Redesigning a minibinder for a DUF3179 domain-containing protein

The target, a DUF3179 domain-containing protein from Gammaproteobacteria: MFNTPFNDIRLKNKQEVLALRFAGAPKNQLAIDTQFLIENPLYTNKVGQQKLIVLTDNTGANRVYDPEEVLLIHYDQDTTLTDNKGNRWLLTEGALTAADGKQLKRLPYHRAFWFGWYATYPNTRLIK

The starting binder, 64 residues long: MSFILLLRDPYEEFYFEIDFDDGYDLKDVQEQVLEELKKNGLEHQEEYVKEFFKKFMEILESDD

Here is the predicted structure of the unmutated complex.
């Protein structure tokens, strides 16, 4: 008989989260309420030492990229981003691409119900 | 939609990423996971997997 907790009051059980973990940071996890991402379509965080940016387009679709040293300051919620130096970046499924060909790669993520993520990673960070 | 089933065999962690959509039967997925336990020498985790799927399905099917 196992006592795995599935309930946490920070979110309703079936609230959907965008959830992240990386093999290089096995003790660090991050869950982000998808409603928060709708309200924050250009969102930056990190998991362990892995920086990440979550982009939410005008249909609500989420994409996650490694920003490296680039500071993105504007996203039109379609395909165009601008960094703090005025450079434009094109959003594609695989990368954000600058005019000079530099690319910021896509990062993997999970779309999950809160209760399912919490059951496996009860010490996850949660952004809501 | 997905979730991760994490099994801890004293010195290692084993991860199973479980995808499910409206067309997936979680009982069938559970059987596939139990077969993978045998292939990976994790038969001792069978009861944990069964209980996890039981609780997961109960919550998934509840109204809140």
């Amino acid at each position: 008989m196992f006592n795995t907790p599935f309930n946490d009051i920070r979110l309703k059980n079936k609230q959907e989260v965008l959830a992240l973990r990386f093999a290089g940071a096995p003790k660090n996890q991050l869950a982000i309420d998808t409603q928060f991402l709708i309200e924050n379509p250009l969102y930056t965080n990190k998991v362990g030492q892995q920086k990440l940016i979550v982009l939410t387009d005008n249909t609500g679709a989420n994409r996650v990229y490694d920003p490296e040293e680039v500071l993105l300051i504007h996203y039109d919620q379609d395909t165009t981003l601008t960094d703090n130096k005025g450079n434009r970046w094109l959003l594609t499924e695989g990368a954000l691409t600058a005019a000079d060909g530099k690319q910021l790669k896509r990062l993997p993520y999970h779309r999950a119900f809160w209760f399912g993520w919490y059951a496996t990673y009860p010490n996850t960070r949660l952004i809501k | 939609m997905s979730f991760i089933l994490l099994l801890r065999d004293p010195y290692e962690e084993f991860y199973f990423e479980i995808d499910f959509d409206d067309g997936y039967d979680l009982k069938d997925v559970q059987e596939q996971v139990l077969e993978e336990l045998k292939k990976n020498g994790l038969e001792h985790q069978e009861e944990y997997v069964k209980e996890f799927f039981k609780k997961f399905m109960e919550i998934l099917e509840s109204d809140d």

The site combines strand, helix and loop surfaces. The binder's first strand pairs backbone to backbone with target Arg111 and touches helical Thr120, while its second strand reaches target Arg21, His110 and Phe113. Its second helix rests against a largely hydrophobic patch that includes target Phe6, Phe113 and Phe115.

Each effect reported here is judged from a predicted complex, so structures and outcomes alike are computed, not measured. Every variant is built on and compared with the incumbent, the best design so far.

1. What happens with asparagine in place of Glu51 and isoleucine in place of Leu60, both in the second helix? Glu51 has no lasting target contact; Leu60 rests on target Phe113 and shares a backbone hydrogen bond with Lys14. Prediction: A large loss, with no reliable binding geometry. Isoleucine branches near the backbone and may fit this helix poorly, but either mutation could be responsible.

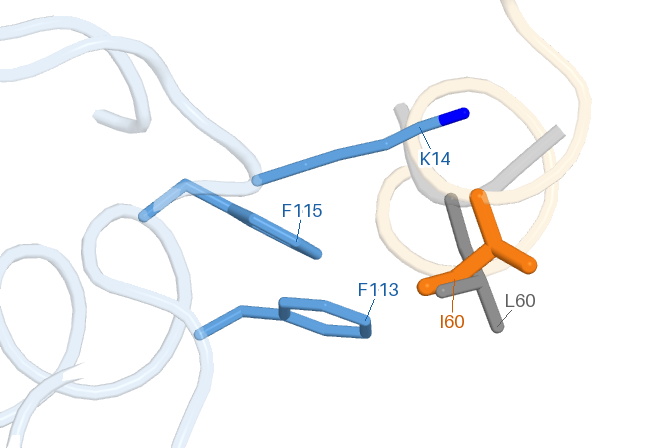
Isoleucine (orange) in place of Leu60 (gray), with target Lys14, Phe113 and Phe115 (blue). Dashes in these pictures mark polar contacts in a single prediction; the text goes by what most predictions agree on, which may be fewer bonds.

2. What about glutamine in place of Tyr48 and valine in place of Leu60? Tyr48, also in the second helix, grazes target Thr4, while Leu60 meets target Phe113. Prediction: The modelled interaction gets much weaker, and the binder's placement becomes uncertain. Both replacements offer less hydrophobic surface, a plausible cause.

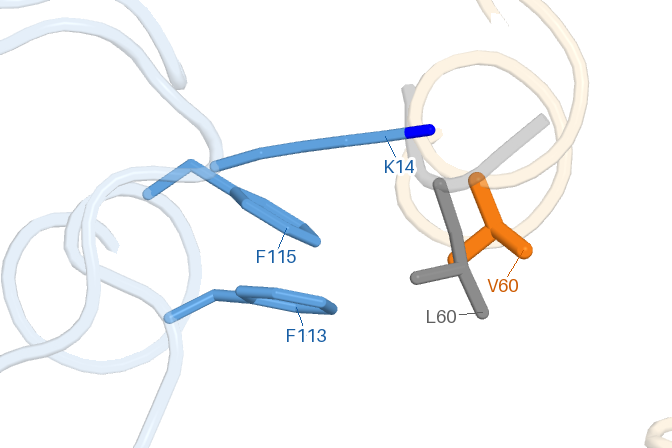
Valine in place of Leu60, with target Lys14, Phe113 and Phe115.

3. How does glutamate in place of Tyr15 fare? This second-strand tyrosine lies against target Arg21 and hydrogen-bonds to it. Prediction: The mutation is predicted to stabilize the complex and is carried forward. Glu15 forms a salt bridge with Arg21, which binder Ile4 now also touches. Pairing a negative carboxylate with the positive arginine probably explains the gain.

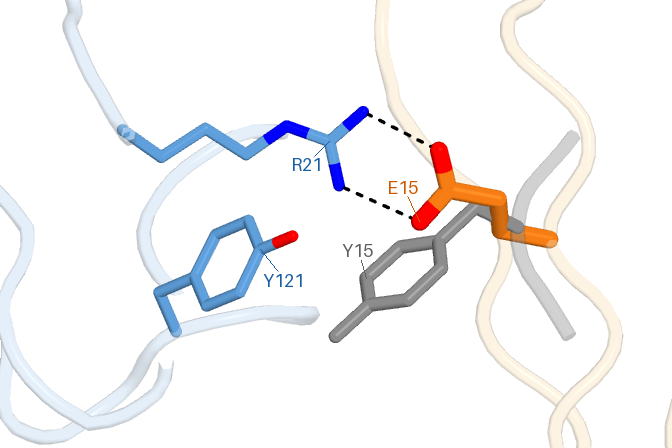
Glutamate in place of Tyr15, with target Arg21 and Tyr121.

4. What follows from tyrosine in place of Asp19 and phenylalanine in place of Leu60? Asp19, on the second strand, has no regular target partner; Leu60 contacts target Phe113 and Lys14. Prediction: This variant is expected to be a much weaker binder. No dependable complex emerges, so contacts cannot show which mutation is at fault.

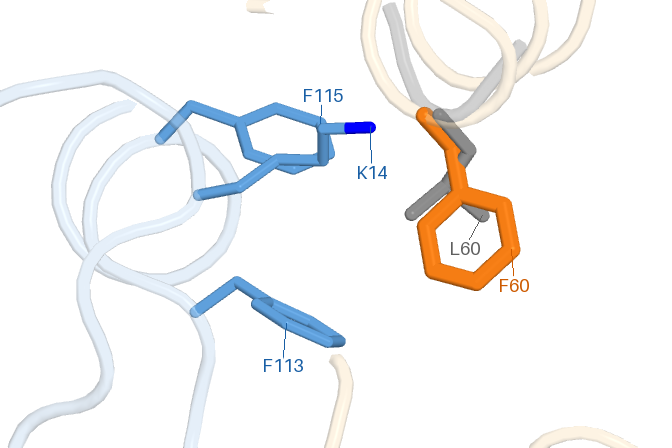
Phenylalanine in place of Leu60, with target Lys14, Phe113 and Phe115.

5. What does isoleucine in place of both Leu6 and Glu46 do? Leu6, on the first strand, brushes target Thr120; Glu46, in the second helix, makes no sustained contact. Prediction: A gain, giving a new incumbent. Ile6 nestles among target Arg21, Trp117, Thr120 and Tyr121, with a backbone hydrogen bond to Thr120. Binder Phe3 also takes over from Met1 at target Glu16 and Ala112. Ile46 stays off the interface, making Ile6 the likelier contributor, though neither is tested alone.

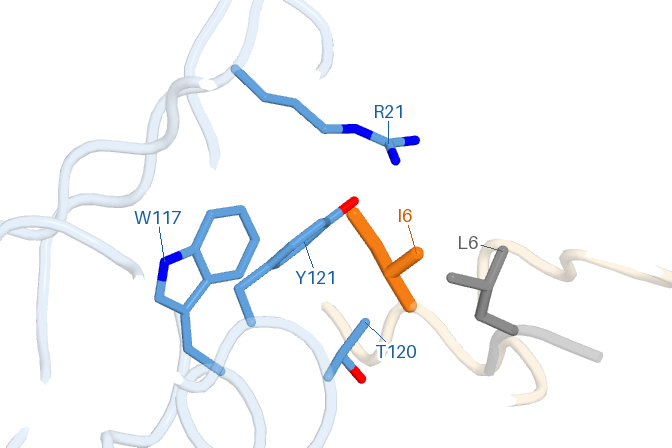
Isoleucine in place of Leu6, old binder overlaid on the new pose, with target Arg21, Trp117, Thr120 and Tyr121.

6. How about isoleucine in place of Ser2 and tyrosine in place of Phe14? In the incumbent, first-strand Ser2 only skims target Arg111, and second-strand Phe14 lies outside the interface. Prediction: The pair is predicted to destabilize the complex greatly. Yet Ile2 touches target His110 and pairs with the Arg111 backbone, while binder Met1 regains contacts as Phe3 loses them. These changes do not explain the loss.

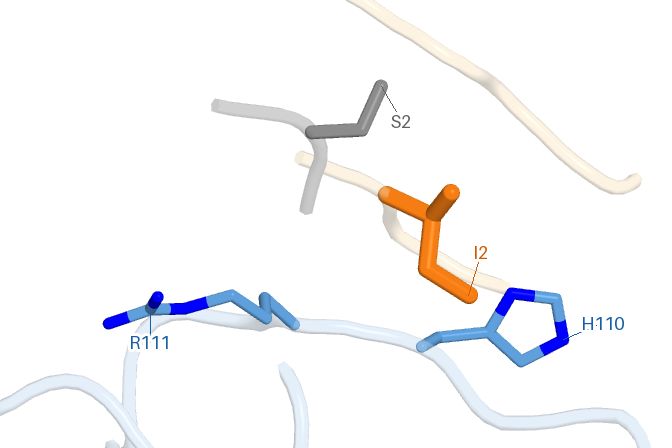
Isoleucine in place of Ser2, old binder overlaid on the new pose, with target His110 and Arg111.

7. What comes of glycine in place of Val29 and phenylalanine in place of Leu60? Val29, in the first helix, has no persistent target contact; Leu60 now lies against target Phe113 and Phe115. Prediction: The modelled interaction gets stronger, and both mutations are kept. Phe60 meets Phe113 and retains the backbone hydrogen bond to target Lys14. Aromatic packing may help, but Phe60 also appears in the unsuccessful variant 4, so the accompanying mutations or the background evidently matter.

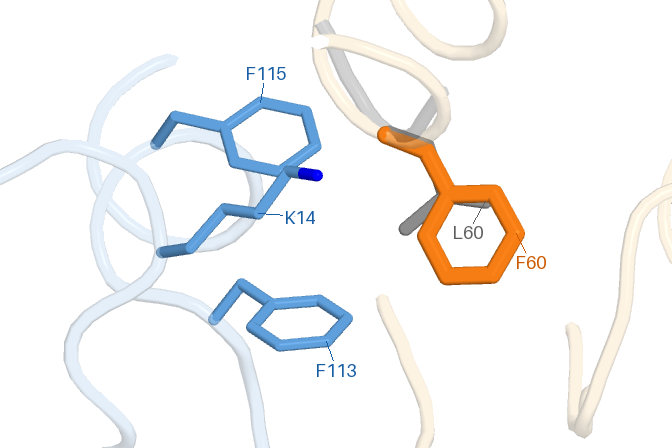
Phenylalanine in place of Leu60, with target Lys14, Phe113 and Phe115.

8. What is the effect of methionine in place of Glu51, which lightly touches the target loop at Phe2? Prediction: A large loss. Met51 does settle against Phe2, but the backbone pairing with target Arg111 moves from binder Ser2 to Ile4. That strand shift may be costly, though its link to the mutation is unclear.

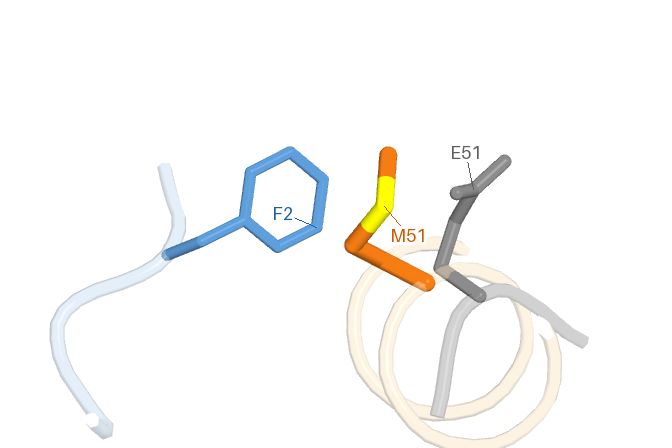
Methionine in place of Glu51, with target Phe2.

9. What happens near the termini, with tryptophan in place of Met1 and aspartate in place of Ser62? Met1 sits among target Glu16, Arg111, Ala112 and Phe113; Ser62 shares a backbone hydrogen bond with target Lys14. Prediction: A far weaker binder is expected, with no trustworthy placement. Tryptophan may be too bulky for the space flexible methionine fills, although aspartate could also contribute.

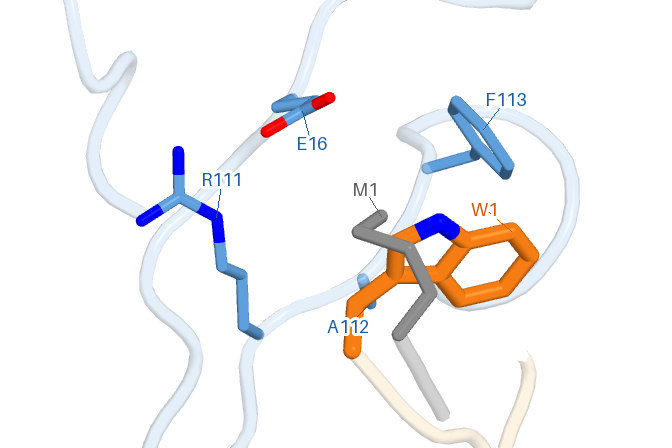
Tryptophan in place of Met1, overlaid on the earlier pose, with target Glu16, Arg111, Ala112 and Phe113.

10. How do proline in place of Glu17 and alanine in place of Ile59 fare? Second-strand Glu17 grazes target His110, and helical Ile59 contacts target Phe6, Asn13 and Phe115. Prediction: The modelled interaction gets far weaker and its geometry is unresolved. Proline lacks the amide hydrogen used in strand pairing, and alanine removes hydrophobic bulk; either could do the damage.

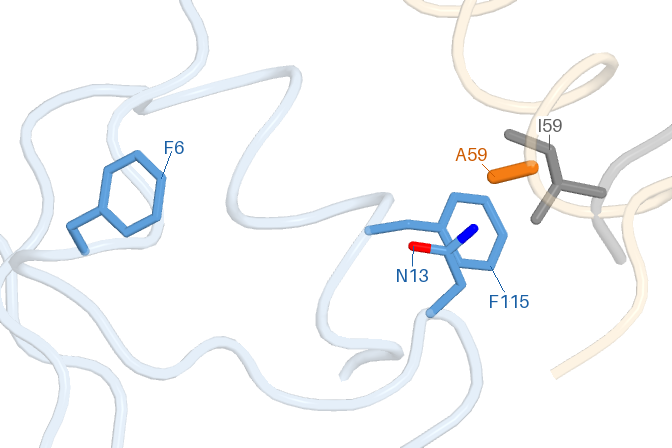
Alanine in place of Ile59, with target Phe6, Asn13 and Phe115.

11. What about leucine in place of Ile6 and asparagine in place of Phe60? Ile6 leans on target Thr120 and Tyr121, and Phe60 on target Phe113. Prediction: A large loss, leaving the binder without a convincing position. Polar asparagine is probably a poor partner for Phe113, but its effect cannot be separated from the return to leucine.

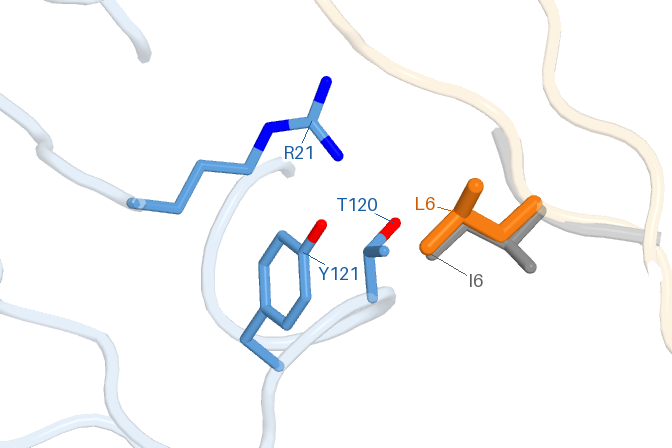
Leucine in place of Ile6, overlaid on the earlier pose, with target Arg21, Thr120 and Tyr121.

12. What does tryptophan in place of Ser2 do, where the serine's backbone pairs with that of target Arg111? Prediction: It is predicted to destabilize the complex severely. Trp2 hardly reaches Arg111, the hydrogen bond disappears, and binder Phe3 displaces Met1 at target Glu16 and Ala112. The large ring probably disturbs the strand's close approach.

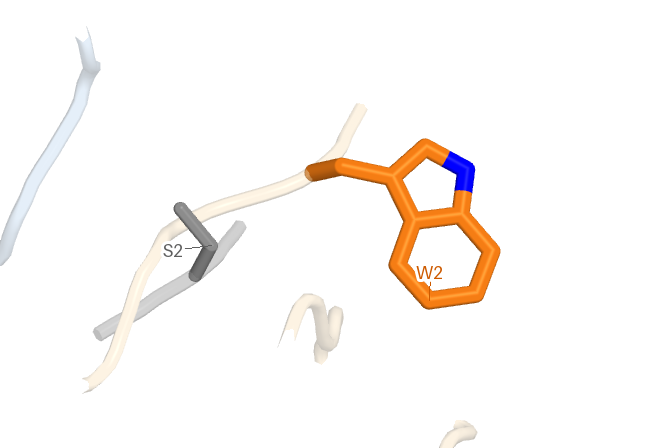
Tryptophan in place of Ser2, old binder overlaid on the new pose.

13. What results from proline in place of Glu17 and leucine in place of Phe56? Glu17 just reaches target His110; Phe56, in the second helix, covers target Phe6, Phe115 and Gly116. Prediction: Much weaker binding is expected, and no reliable arrangement is found. Proline, shared with variant 10, is a suspect, as is the loss of the aromatic ring.

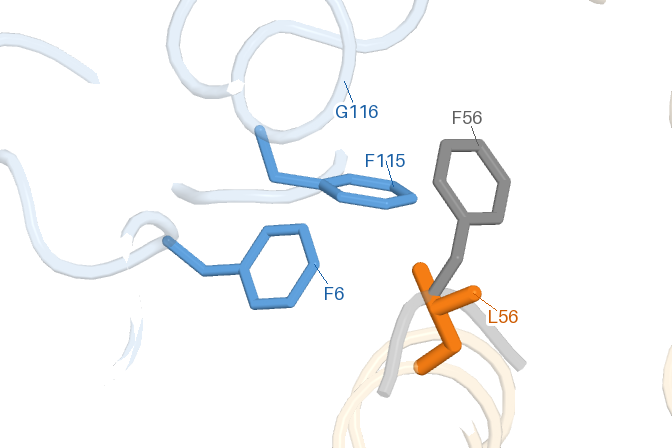
Leucine in place of Phe56, with target Phe6, Phe115 and Gly116.

14. How about methionine in place of Leu5 and tyrosine in place of Phe52? First-strand Leu5 brushes target Thr120, while helical Phe52 touches target Thr4, Phe6 and Ala119. Prediction: The modelled interaction gets weaker. Met5 makes no lasting contact, and Tyr52 exchanges target Ala119 for Phe2. The added hydroxyl may push the ring from its nonpolar seat, though Met5 could share the blame.

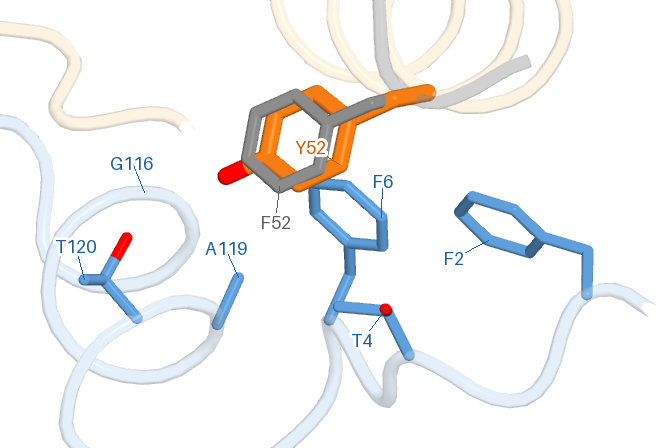
Tyrosine in place of Phe52, with target Phe2, Thr4, Phe6 and Ala119.

15. What follows from leucine in place of Phe3 and tryptophan in place of Glu51? First-strand Phe3 skims target Gly116, and Glu51 skims target Phe2. Prediction: This variant is expected to be a stronger binder and becomes the incumbent. Trp51 spans target Phe2, Thr4 and Phe6, binder Glu47 also reaches Phe2, and Leu3 has no steady partner. The broad indole plausibly covers this loop better than the methionine of variant 8, although Leu3 may contribute indirectly.

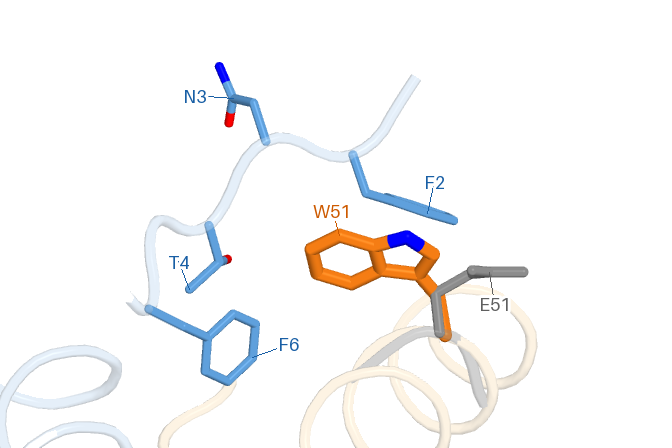
Tryptophan in place of Glu51, with target Phe2, Asn3, Thr4 and Phe6.

16. What happens with leucine in place of Ile4 and methionine in place of Phe20? First-strand Ile4 contacts target Arg21, Thr120 and Tyr121; second-strand Phe20 meets target Phe113. Prediction: A large loss. Leu4 keeps Arg21 and a backbone hydrogen bond to Thr120, but trades packing against Thr120 and Tyr121 for target His110. Met20 still touches Phe113. A poorer fit to the target helix or the missing aromatic ring could be responsible.

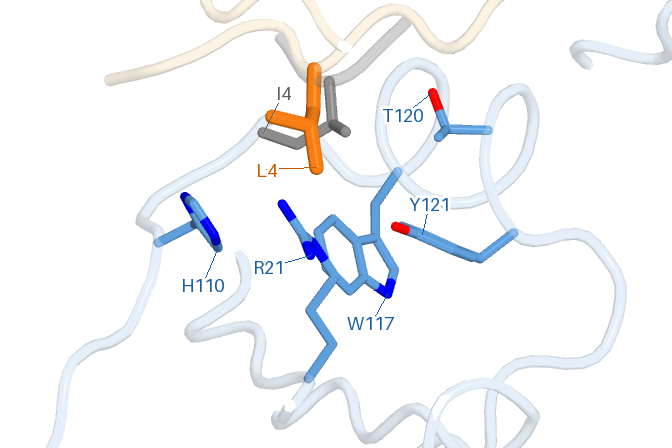
Leucine in place of Ile4, with target Arg21, His110, Thr120 and Tyr121.

17. How do tyrosine in place of Ile59 and methionine in place of Asp64 fare? Ile59 sits among target Phe6, Asn13 and Phe115, and terminal Asp64 grazes target Lys14. Prediction: They are predicted to destabilize the complex greatly, leaving its structure uncertain. Tyrosine may crowd the site, and removing a negative charge near Lys14 may also hurt.

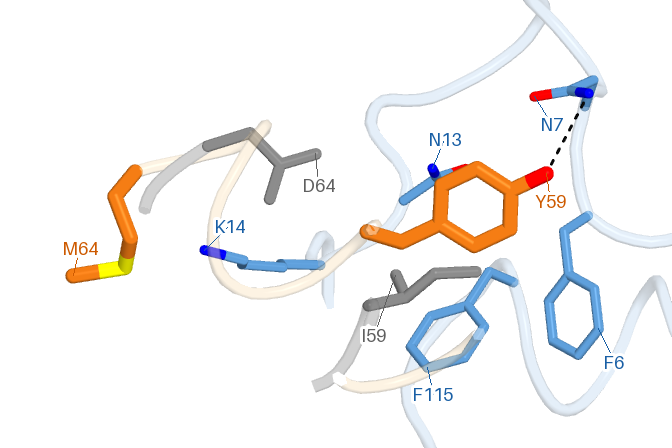
Tyrosine in place of Ile59 and methionine in place of Asp64, with target Phe6, Asn13, Lys14 and Phe115.

18. What about phenylalanine in place of Ile6 and tyrosine in place of Phe56? Ile6 touches target Thr120 and Tyr121; Phe56 touches target Phe6, Phe115 and Gly116. Prediction: The modelled interaction gets much weaker. The binder's new phenylalanine also reaches target Arg21, His110 and Trp117, but Tyr56 loses target Phe6 and binder Met1 loses most of its packing. Extra bulk may create local contacts at the expense of the overall fit.

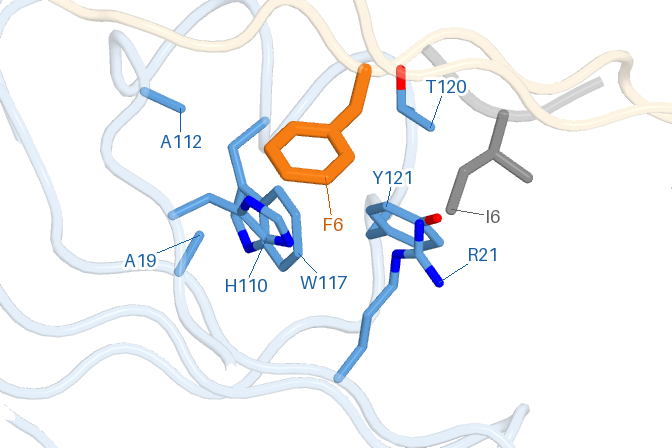
Phenylalanine in place of Ile6, old binder overlaid on the new pose, with target Arg21, His110, Trp117, Thr120 and Tyr121.

19. What comes of histidine in place of Tyr48 and methionine in place of Phe56? Tyr48 now rests on target Phe2 and hydrogen-bonds to Thr4; Phe56 covers target Phe6, Phe115 and Gly116. Prediction: A weaker binder is expected. Met56 keeps those partners, but His48 holds Phe2 without the hydrogen bond, and binder Tyr24 replaces Phe20 at target Phe113. The lost bond is one plausible cause.

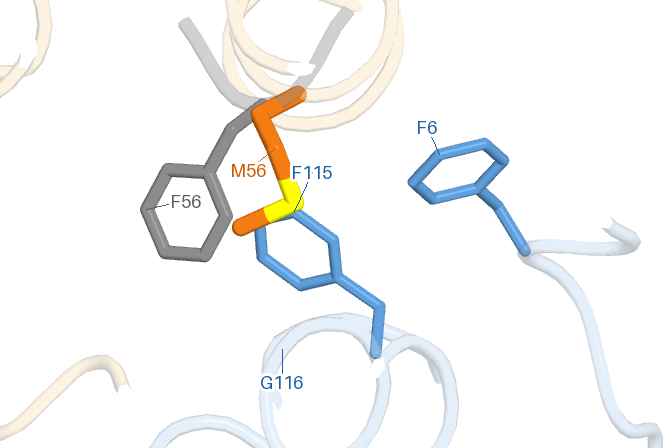
Methionine in place of Phe56, with target Phe6, Phe115 and Gly116.

The best design overall is variant 15: MSLILILRDPYEEFEFEIDFDDGYDLKDGQEQVLEELKKNGLEHQIEYVKWFFKKFMEIFESDD

It carries Leu3, Ile6, Glu15, Gly29, Ile46, Trp51 and Phe60. Its interface is confidently modelled, and it is expected to be a much stronger binder than the starting design.

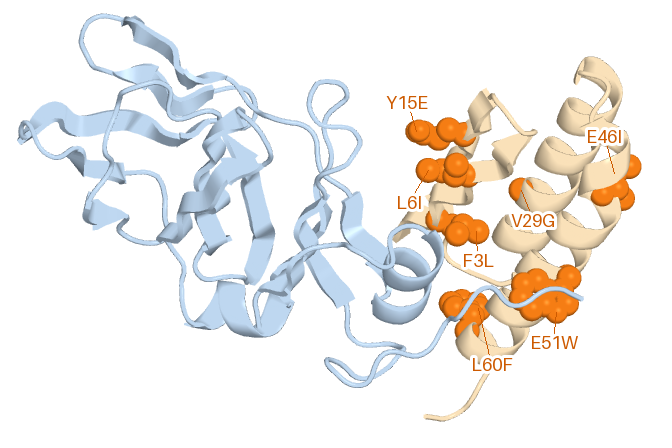
The final complex, with the target pale blue, the binder pale orange and side chains that differ from the start as orange spheres.

On the binder's strands, the predictions favor flexible Met1 and small Ser2 beside target Arg111, isoleucines at 4 and 6 against target Thr120 and Tyr121, and aromatic Phe20 on target Phe113. They also favor glutamate at 15 opposite target Arg21, the only gain traced to a single mutation. Along the second helix, they favor aromatic Tyr48, Trp51, Phe52 and Phe56 over the target's Phe2-to-Phe6 loop and neighboring helix, with hydrophobic Ile59 against target Phe115 and Phe60 against target Phe113.

The predictions disfavor tryptophan at binder position 2 and methionine at 51. Less certainly, because the mutations come in pairs, they disfavor proline in the second strand, hydroxyls on the rings at 52 and 56, a much smaller or larger residue at 59, and a polar or beta-branched one at 60. This target appears to reward closely matched shape more than added hydrophobic bulk.